# Mutating a minibinder against a Streptomyces SUKH-4 immunity protein

The target is a SUKH-4 immunity protein from Streptomyces.

Target sequence: MKPLTPNEELHQESLDELRRSEAFDVLFDEQQKLWFALGEFLPLSETKAEWAELTLSPELLRCSLRFKRISGQWRLAGSPSELAGEFSLPHFYKALIGAAPRPTSDASESDRQLFSELRIIDSTPRDATGQAAFVRIQSGKDHLEIWYQDRDLYDPVTNSQACVRTCLSYCDYLDALRLTKGTFGWQLLFADVTLQDALQHRAEKLSEMIDTFPAAFPAHDYTALTERLEARL

Starting binder: MSEEEVRELARRIRRLLQEELGDKYEVNVALVKQKAESPDVSVSVEVDRPSEDEIDIIITIQTEKPNYFILVFLKRLR

A model of the two together, with the target as the first chain:
Amino acid sequence: MKPLTPNEELHQESLDELRRSEAFDVLFDEQQKLWFALGEFLPLSETKAEWAELTLSPELLRCSLRFKRISGQWRLAGSPSELAGEFSLPHFYKALIGAAPRPTSDASESDRQLFSELRIIDSTPRDATGQAAFVRIQSGKDHLEIWYQDRDLYDPVTNSQACVRTCLSYCDYLDALRLTKGTFGWQLLFADVTLQDALQHRAEKLSEMIDTFPAAFPAHDYTALTERLEARL
Amino acid sequence: MSEEEVRELARRIRRLLQEELGDKYEVNVALVKQKAESPDVSVSVEVDRPSEDEIDIIITIQTEKPNYFILVFLKRLR
Repeated sequence: MKPLTPNEELHQESLDELRRSEAFDVLFDEQQKLWFALGEFLPLSETKAEWAELTLSPELLRCSLRFKRISGQWRLAGSPSELAGEFSLPHFYKALIGAAPRPTSDASESDRQLFSELRIIDSTPRDATGQAAFVRIQSGKDHLEIWYQDRDLYDPVTNSQACVRTCLSYCDYLDALRLTKGTFGWQLLFADVTLQDALQHRAEKLSEMIDTFPAAFPAHDYTALTERLEARL
Repeated sequence: MSEEEVRELARRIRRLLQEELGDKYEVNVALVKQKAESPDVSVSVEVDRPSEDEIDIIITIQTEKPNYFILVFLKRLR
């Protein structure tokens, strides 16, 4: 019998909060079997030569989840508002060995280089919205960048790949996910963006999340997320 | 079986699979060492298909003190 780590218990409780809430319809959830602990893998260079300089921090090793995959899909119950969310997190090692996302055919060389280094850590496969979050794998770095792609970020001049860097670490991403439950676009609260024009509808749904979630999930503090939203309006 | 022997076995498996399947699949092999005691010494193989394009093979090598796992990840090339 393998006891859950504290962070695994928090993520399991996060799904249970959704299941128990009368405010939400949970359309799908999944907590796959425990897999290997990230720290049990022998040196990453044995898997891929390009990982010879990649070191996973002790913090990342402690926060990572052993679930082979954990997922949730939900909507606000009985509402025409369309507040909804989805997340689907593979085990971190499965993300590392996964395929890099493909840039569009017109991508610049710097965008091609970036995308070759990205690995999917979160996505919306059941809603098929095309949103995804990534870790960036770079040799010699012990703090991995987290990137976010959303078609509504698209701009043919300034952002042809519809992708932005966030200020999150992987562990911070997991923590924020427990608060946001995968509300579509929540990652924008951690990027250097203004939620106007094409992103206006993201601001509207994130405002609705802020109005709804504190009452639905009273154990959580939404003050910081509220401030992040206000700063981007 | 020593950790170095398991590492060499993993490298040989990678080479073999790269030779046989490398034109159709990206082959990745990882090694896990898990601190767990087992009363038995054994070898077993488990196969999983996470998607249409992916095959995962887990070779478990139980020894008296550490268990070793050789993980093979096959992903279809496009």

None of these binders has been made or tested; all structures and binding effects are computed.

## Design 1: K33Q and F69M

The binder's K33 pairs backbone to backbone with target E40, and its F69 rests against target F36. In a word, the prediction for K33Q with F69M is "worse", so the starting binder remains the current lead. Both contacts survive, but binder Q34 loses its hydrogen bond to E40, which may explain the drop.

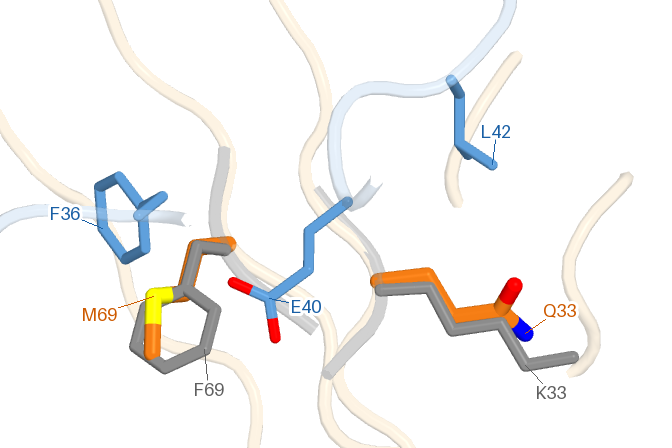
K33Q and F69M near target F36, E40 and L42, with old side chains gray, new ones orange and target residues blue. Only one of the repeated predictions is pictured each time, with dashes for its possible hydrogen bonds; the text counts only contacts that most of the models share.

## Design 2: Q34K and F69Y

Binder Q34 hydrogen-bonds to target E40, while F69 touches target F36. Set against the current lead, the Q34K/F69Y variant is predicted to bind more weakly. Y69 keeps its contact and K34 forms a salt bridge with E40. However, the lysine sits near the target's positive K2, and binder K33 loses its backbone bond to E40; either could outweigh the bridge.

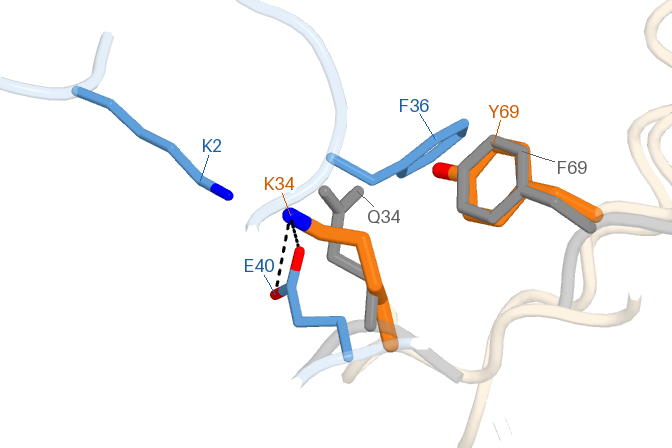
Q34K and F69Y with target K2, F36 and E40.

## Design 3: F73D

F73, on the binder's fourth strand, lies against target W35, Y93 and I97. With F73D, predicted binding improves, and this becomes the current lead. D73 still touches I97 and forms a salt bridge with target K94, as does binder E54. The backbone of binder V29 also gains a hydrogen bond to target T47. A small polar group probably suits this lysine's surroundings better than a bulky ring.

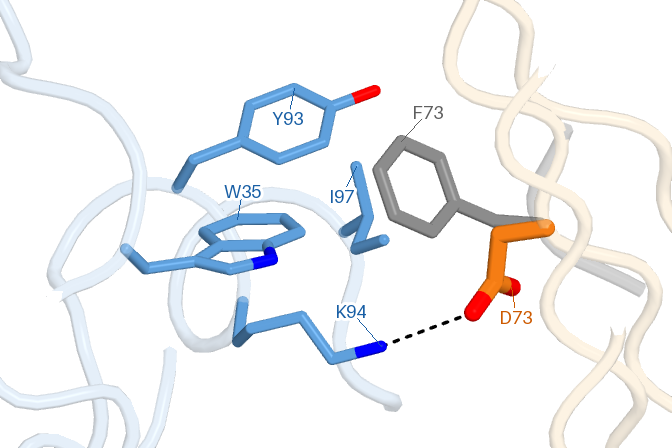
F73D with target W35, Y93, K94 and I97.

## Design 4: L31I and K33Y

On the binder's first strand, L31 and K33 make backbone hydrogen bonds to target L42 and E40, respectively, and L31 also leans on L42. For L31I with K33Y, modelled binding is lower. These contacts all persist, leaving the decline unexplained.

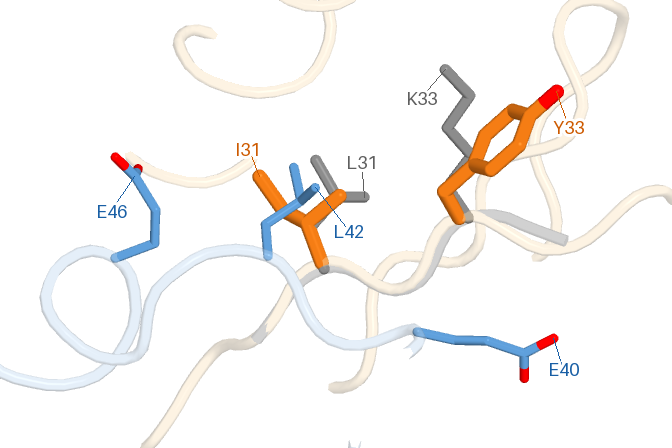
L31I and K33Y with target E40, L42 and E46.

## Design 5: Q34E

Binder Q34 touches and hydrogen-bonds to target E40. The Q34E substitution is roughly neutral for predicted affinity, and the current lead stays. E34 gains a salt bridge with target K2 but puts a negative charge beside E40, so attraction and repulsion plausibly cancel.

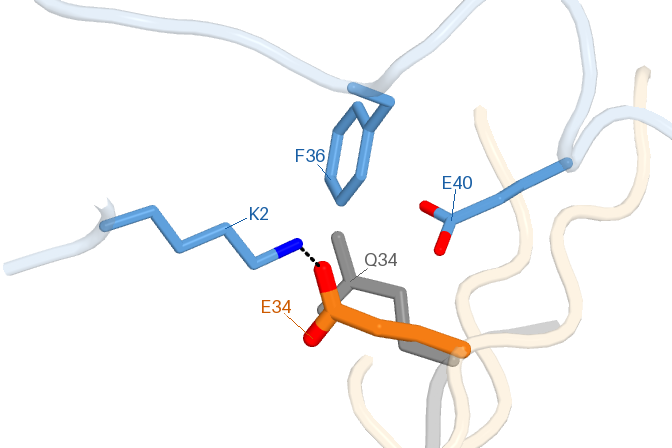
Q34E with target K2, F36 and E40.

## Design 6: E54D and L71Y

Binder E54 forms a salt bridge with target K94, and L71 nestles among target W35, F36 and F41. The computed verdict on E54D with L71Y is "far worse". The shorter D54 has no stable contact. Y71 keeps W35 but trades F36 and F41 for Y93 and a hydrogen bond to K94. Leucine may fit that aromatic cluster better, though either mutation could be responsible.

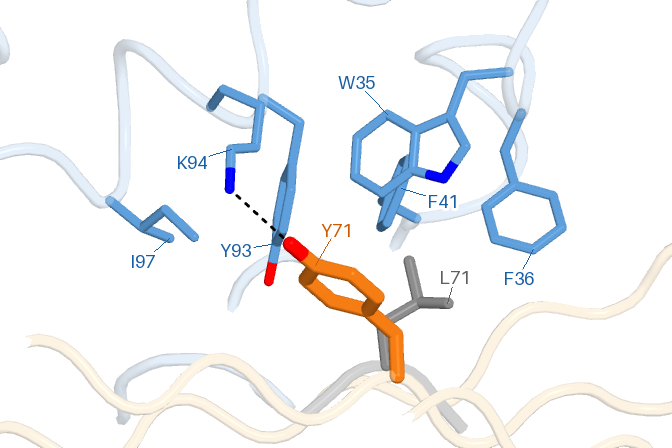
L71Y with target W35, F36, F41, Y93, K94 and I97.

## Design 7: E26D and L31V

The binder's loop residue E26 pairs with the charge of target K48, and L31 lies alongside target L42. Compared with the current lead, the E26D/L31V variant is predicted to bind more tightly, and takes its place. Both positions keep their contacts, while binder N28 now touches target T47 and hydrogen-bonds to K48. The shorter side chains may let the loop settle closer, but their contributions cannot be separated.

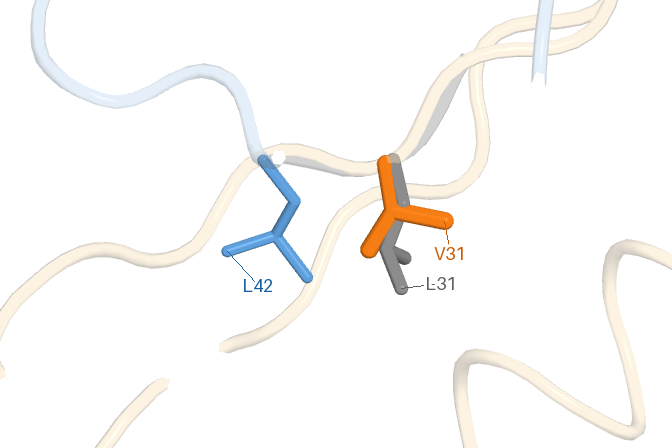
L31V beside target L42.

## Design 8: A30E and V32I

Binder A30 sits against target F41 and Y93, and V32 against F36, E40 and F41. With A30E and V32I, predicted binding weakens sharply. The variant cannot be placed reliably on the target, so its contacts are unknown. Burying a charge among aromatic rings is likely costly, and isoleucine could add crowding.

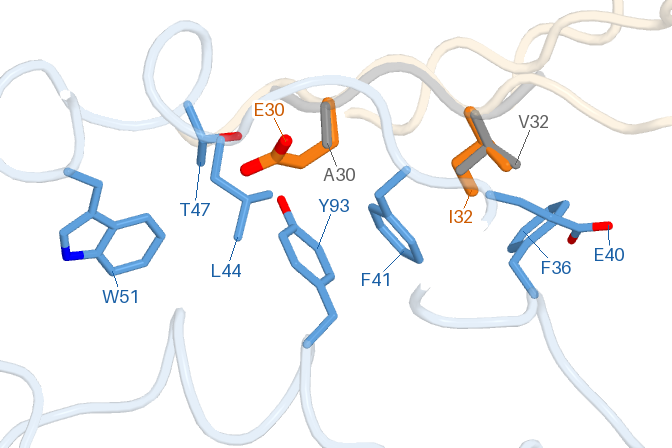
V32I and A30E laid onto the earlier design's pose, with target F36, E40, F41, L44, T47, W51 and Y93.

## Design 9: V6I

V6, in the binder's first helix, has no lasting contact with the target. For V6I, computed binding is about steady, and the mutation is not kept. I6 makes no stable contact either, which probably explains why the extra carbon matters so little.

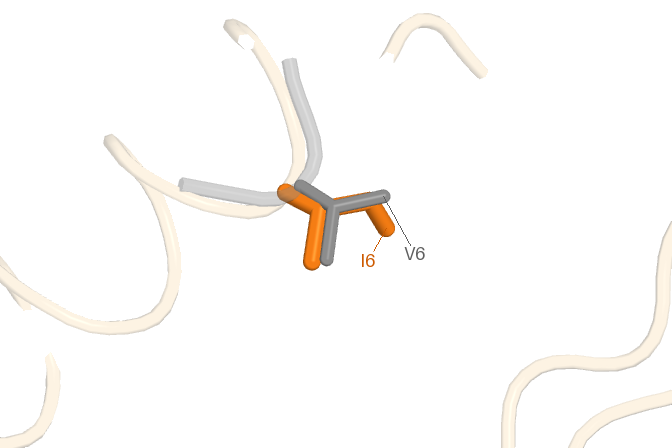
V6I, with no target residue close enough to draw.

## Design 10: E3V and Q34L

Binder E3 touches target L42, and Q34 hydrogen-bonds to target E40. Together, the E3V and Q34L substitutions reduce predicted affinity. Both new residues touch the same partners, but leucine cannot supply that hydrogen bond. A nonpolar group beside E40's charge is a plausible cause, although E3V may contribute.

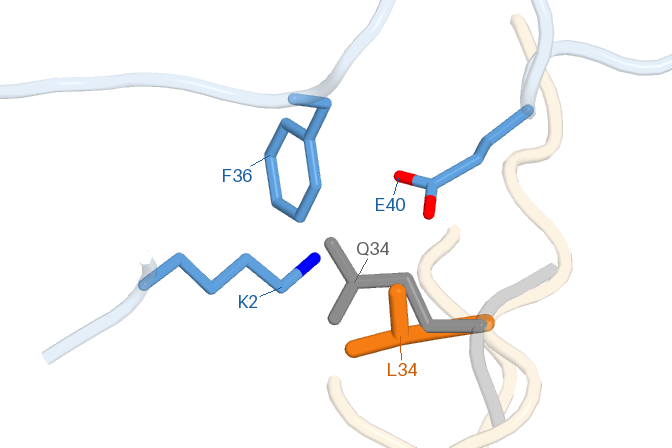
Q34L with target K2, F36 and E40.

## Design 11: F69V and D73T

Binder F69 meets target F36, while D73 touches target I97 and forms a salt bridge with K94. Summed up in a word, the prediction for F69V with D73T is "neutral", so the current lead stands. V69 still reaches F36, and T73 keeps I97 without the bridge. Unless the mutations offset each other, being small and polar may matter more at 73 than being charged.

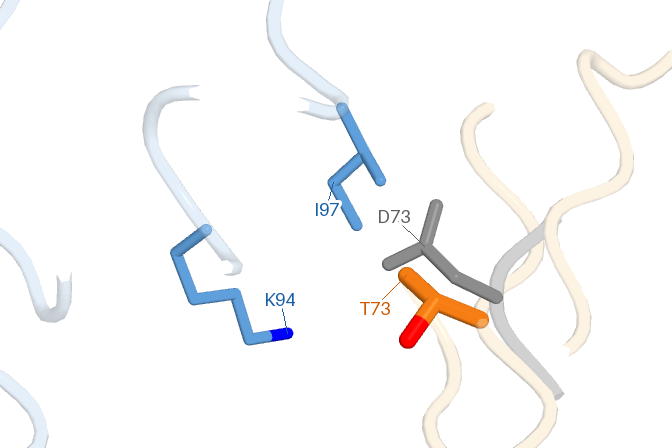
D73T with target K94 and I97.

## Design 12: N28P and K75R

Binder N28 touches target T47 and I97 and hydrogen-bonds to K48, while K75 hydrogen-bonds to I97's backbone. The N28P/K75R variant is predicted to bind more tightly than the current lead, and replaces it. P28 rests against K48 and I97, and binder Q34 now reaches target F36. Yet both hydrogen bonds disappear, R75 sits near the positive target K94, and binder E54 loses its bridge to that lysine. The contacts do not readily explain the gain; proline may stiffen the loop in a useful shape.

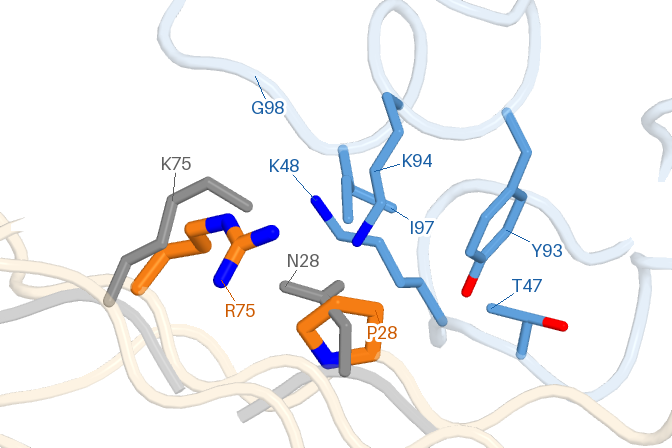
N28P and K75R with target T47, K48, Y93, K94, I97 and G98.

## Design 13: V31M and I58Y

Binder V31 runs alongside target L42, and I58 only grazes target W35 and F36. With V31M and I58Y, modelled binding weakens. M31 keeps its contacts and Y58 reaches target I97, but binder R7 loses touch with L42 and binder D56 loses its salt bridge to target K94. The added bulk may displace these neighbours.

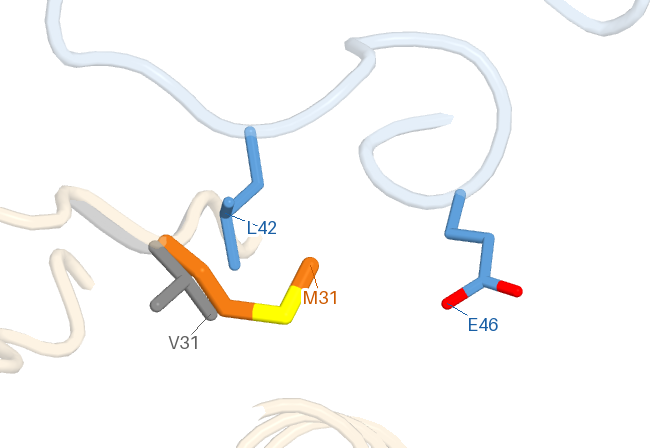
V31M with target L42 and E46.

## Design 14: V32Y

Binder V32 fits against target F36, E40 and F41. For V32Y, predicted binding is much lower. Y32 keeps F36 and E40, but both it and binder L71 lose F41, and binder V29's backbone pairing with target T47 breaks. The ring is probably too large for this spot and pries the strand away.

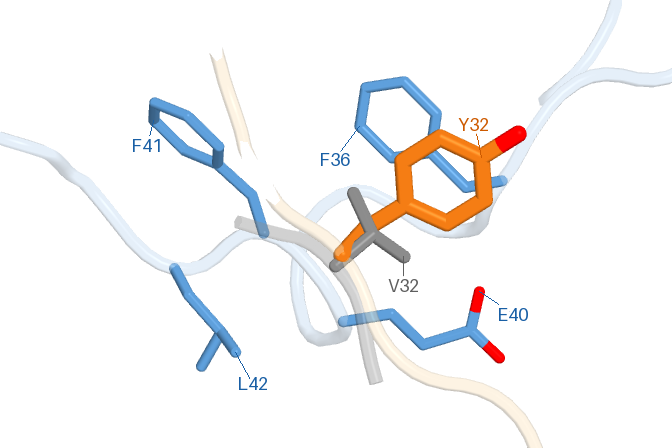
V32Y with target F36, E40, F41 and L42.

## Design 15: V32A and K33E

Binder V32 contacts target F36, E40 and F41, beside K33's backbone bond to E40. The V32A and K33E substitutions together reduce expected affinity. E33 preserves the backbone bond, but A32 reaches only F36. Alanine probably underfills the space, though the charge reversal at 33 may also count.

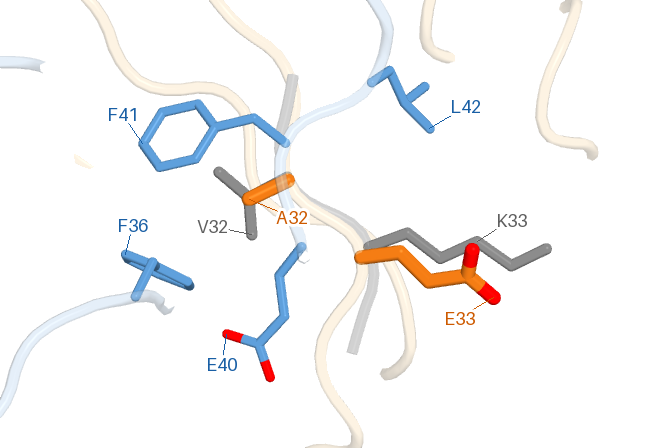
V32A and K33E with target F36, E40, F41 and L42.

## Design 16: R7L and R11H

The binder's helix residues R7 and R11 form salt bridges with target E46, and R7 also touches target L42. The one-word prediction for R7L with R11H is "worse". L7 touches L42 and E46, and H11 hydrogen-bonds to E46, but the salt bridges are gone. That glutamate appears to prefer positively charged partners.

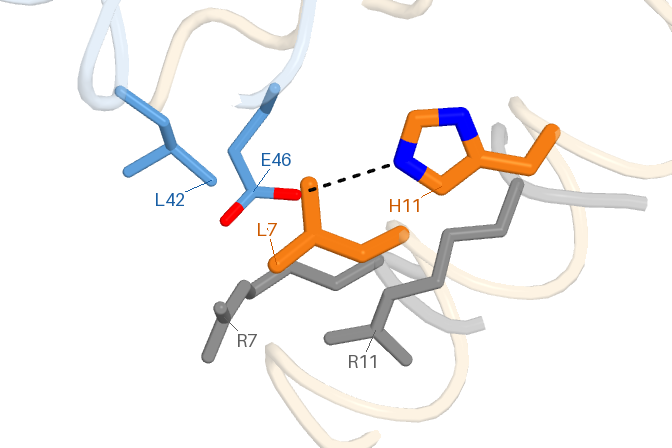
R7L and R11H with target L42 and E46.

## Design 17: R14Q and A30M

Binder R14 hydrogen-bonds to the backbone of target T47 and touches K48, while A30 faces target F41 and Y93. Relative to the current lead, the R14Q/A30M variant is predicted to bind far more weakly. Q14 only brushes T47. M30 keeps its aromatic partners, but the binder shifts, and its D26 and P28 lose K48. Crowding at 30 and a lost anchor at 14 are both plausible causes.

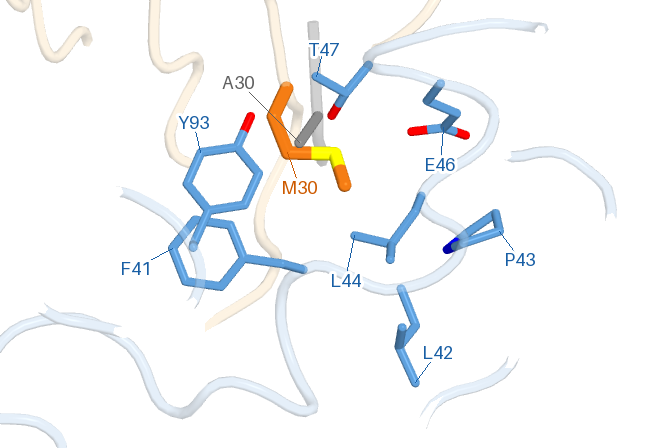
A30M with target F41, L42, P43, L44, E46, T47 and Y93.

## Design 18: R7G and D73A

Binder R7 touches target L42 and bridges to E46, while D73 touches target I97 and bridges to K94. With R7G and D73A, predicted binding weakens greatly. G7 has no stable contact, and A73 scarcely reaches its partners. Losing both salt bridges probably hurts, and glycine may also loosen the helix.

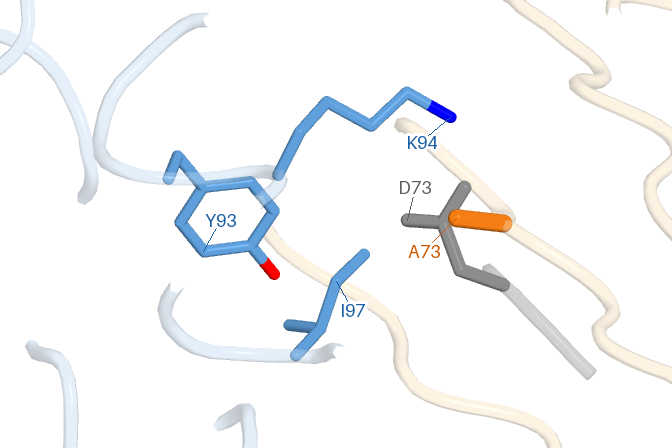
D73A with target Y93, K94 and I97.

## What this target wants from a binder

The best design overall is design 12, which carries E26D, N28P, L31V, F73D and K75R and is predicted to bind far better than the starting binder.

Final binder: MSEEEVRELARRIRRLLQEELGDKYDVPVAVVKQKAESPDVSVSVEVDRPSEDEIDIIITIQTEKPNYFILVDLRRLR

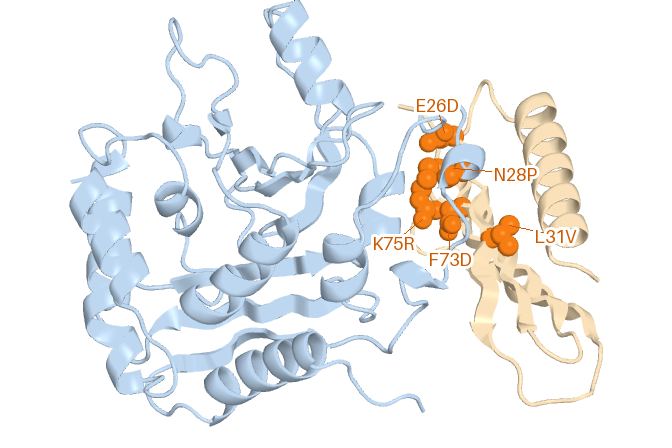
The final complex, with the target pale blue, the binder pale orange and the mutated side chains as orange spheres.

The predictions favor a binder strand whose residues 29, 31 and 33 pair backbone to backbone with target T47, L42 and E40. Against the target's aromatic surface of W35, F36, F41 and Y93, they favor closely fitting nonpolar side chains: alanine at binder position 30, valine at 32 and leucine at 71.

Around that core, they favor arginines at binder positions 7 and 11 for target E46, and at 14 for T47's backbone. Target K94 suits an acid at 56 and a small polar residue at 73, where aspartate gives the only gain traced to a single mutation. Glutamine suits position 34, with glutamate about equal. D26, P28, V31 and R75 are favored only in the pairs tried.

The clearest thing to avoid is a bulky ring at 32. With less certainty, because the mutations came in pairs, the predictions also disfavor bulk or charge at 30, alanine at 32, tyrosine at 71, leucine or lysine at 34, and removing the helix arginines that face the target.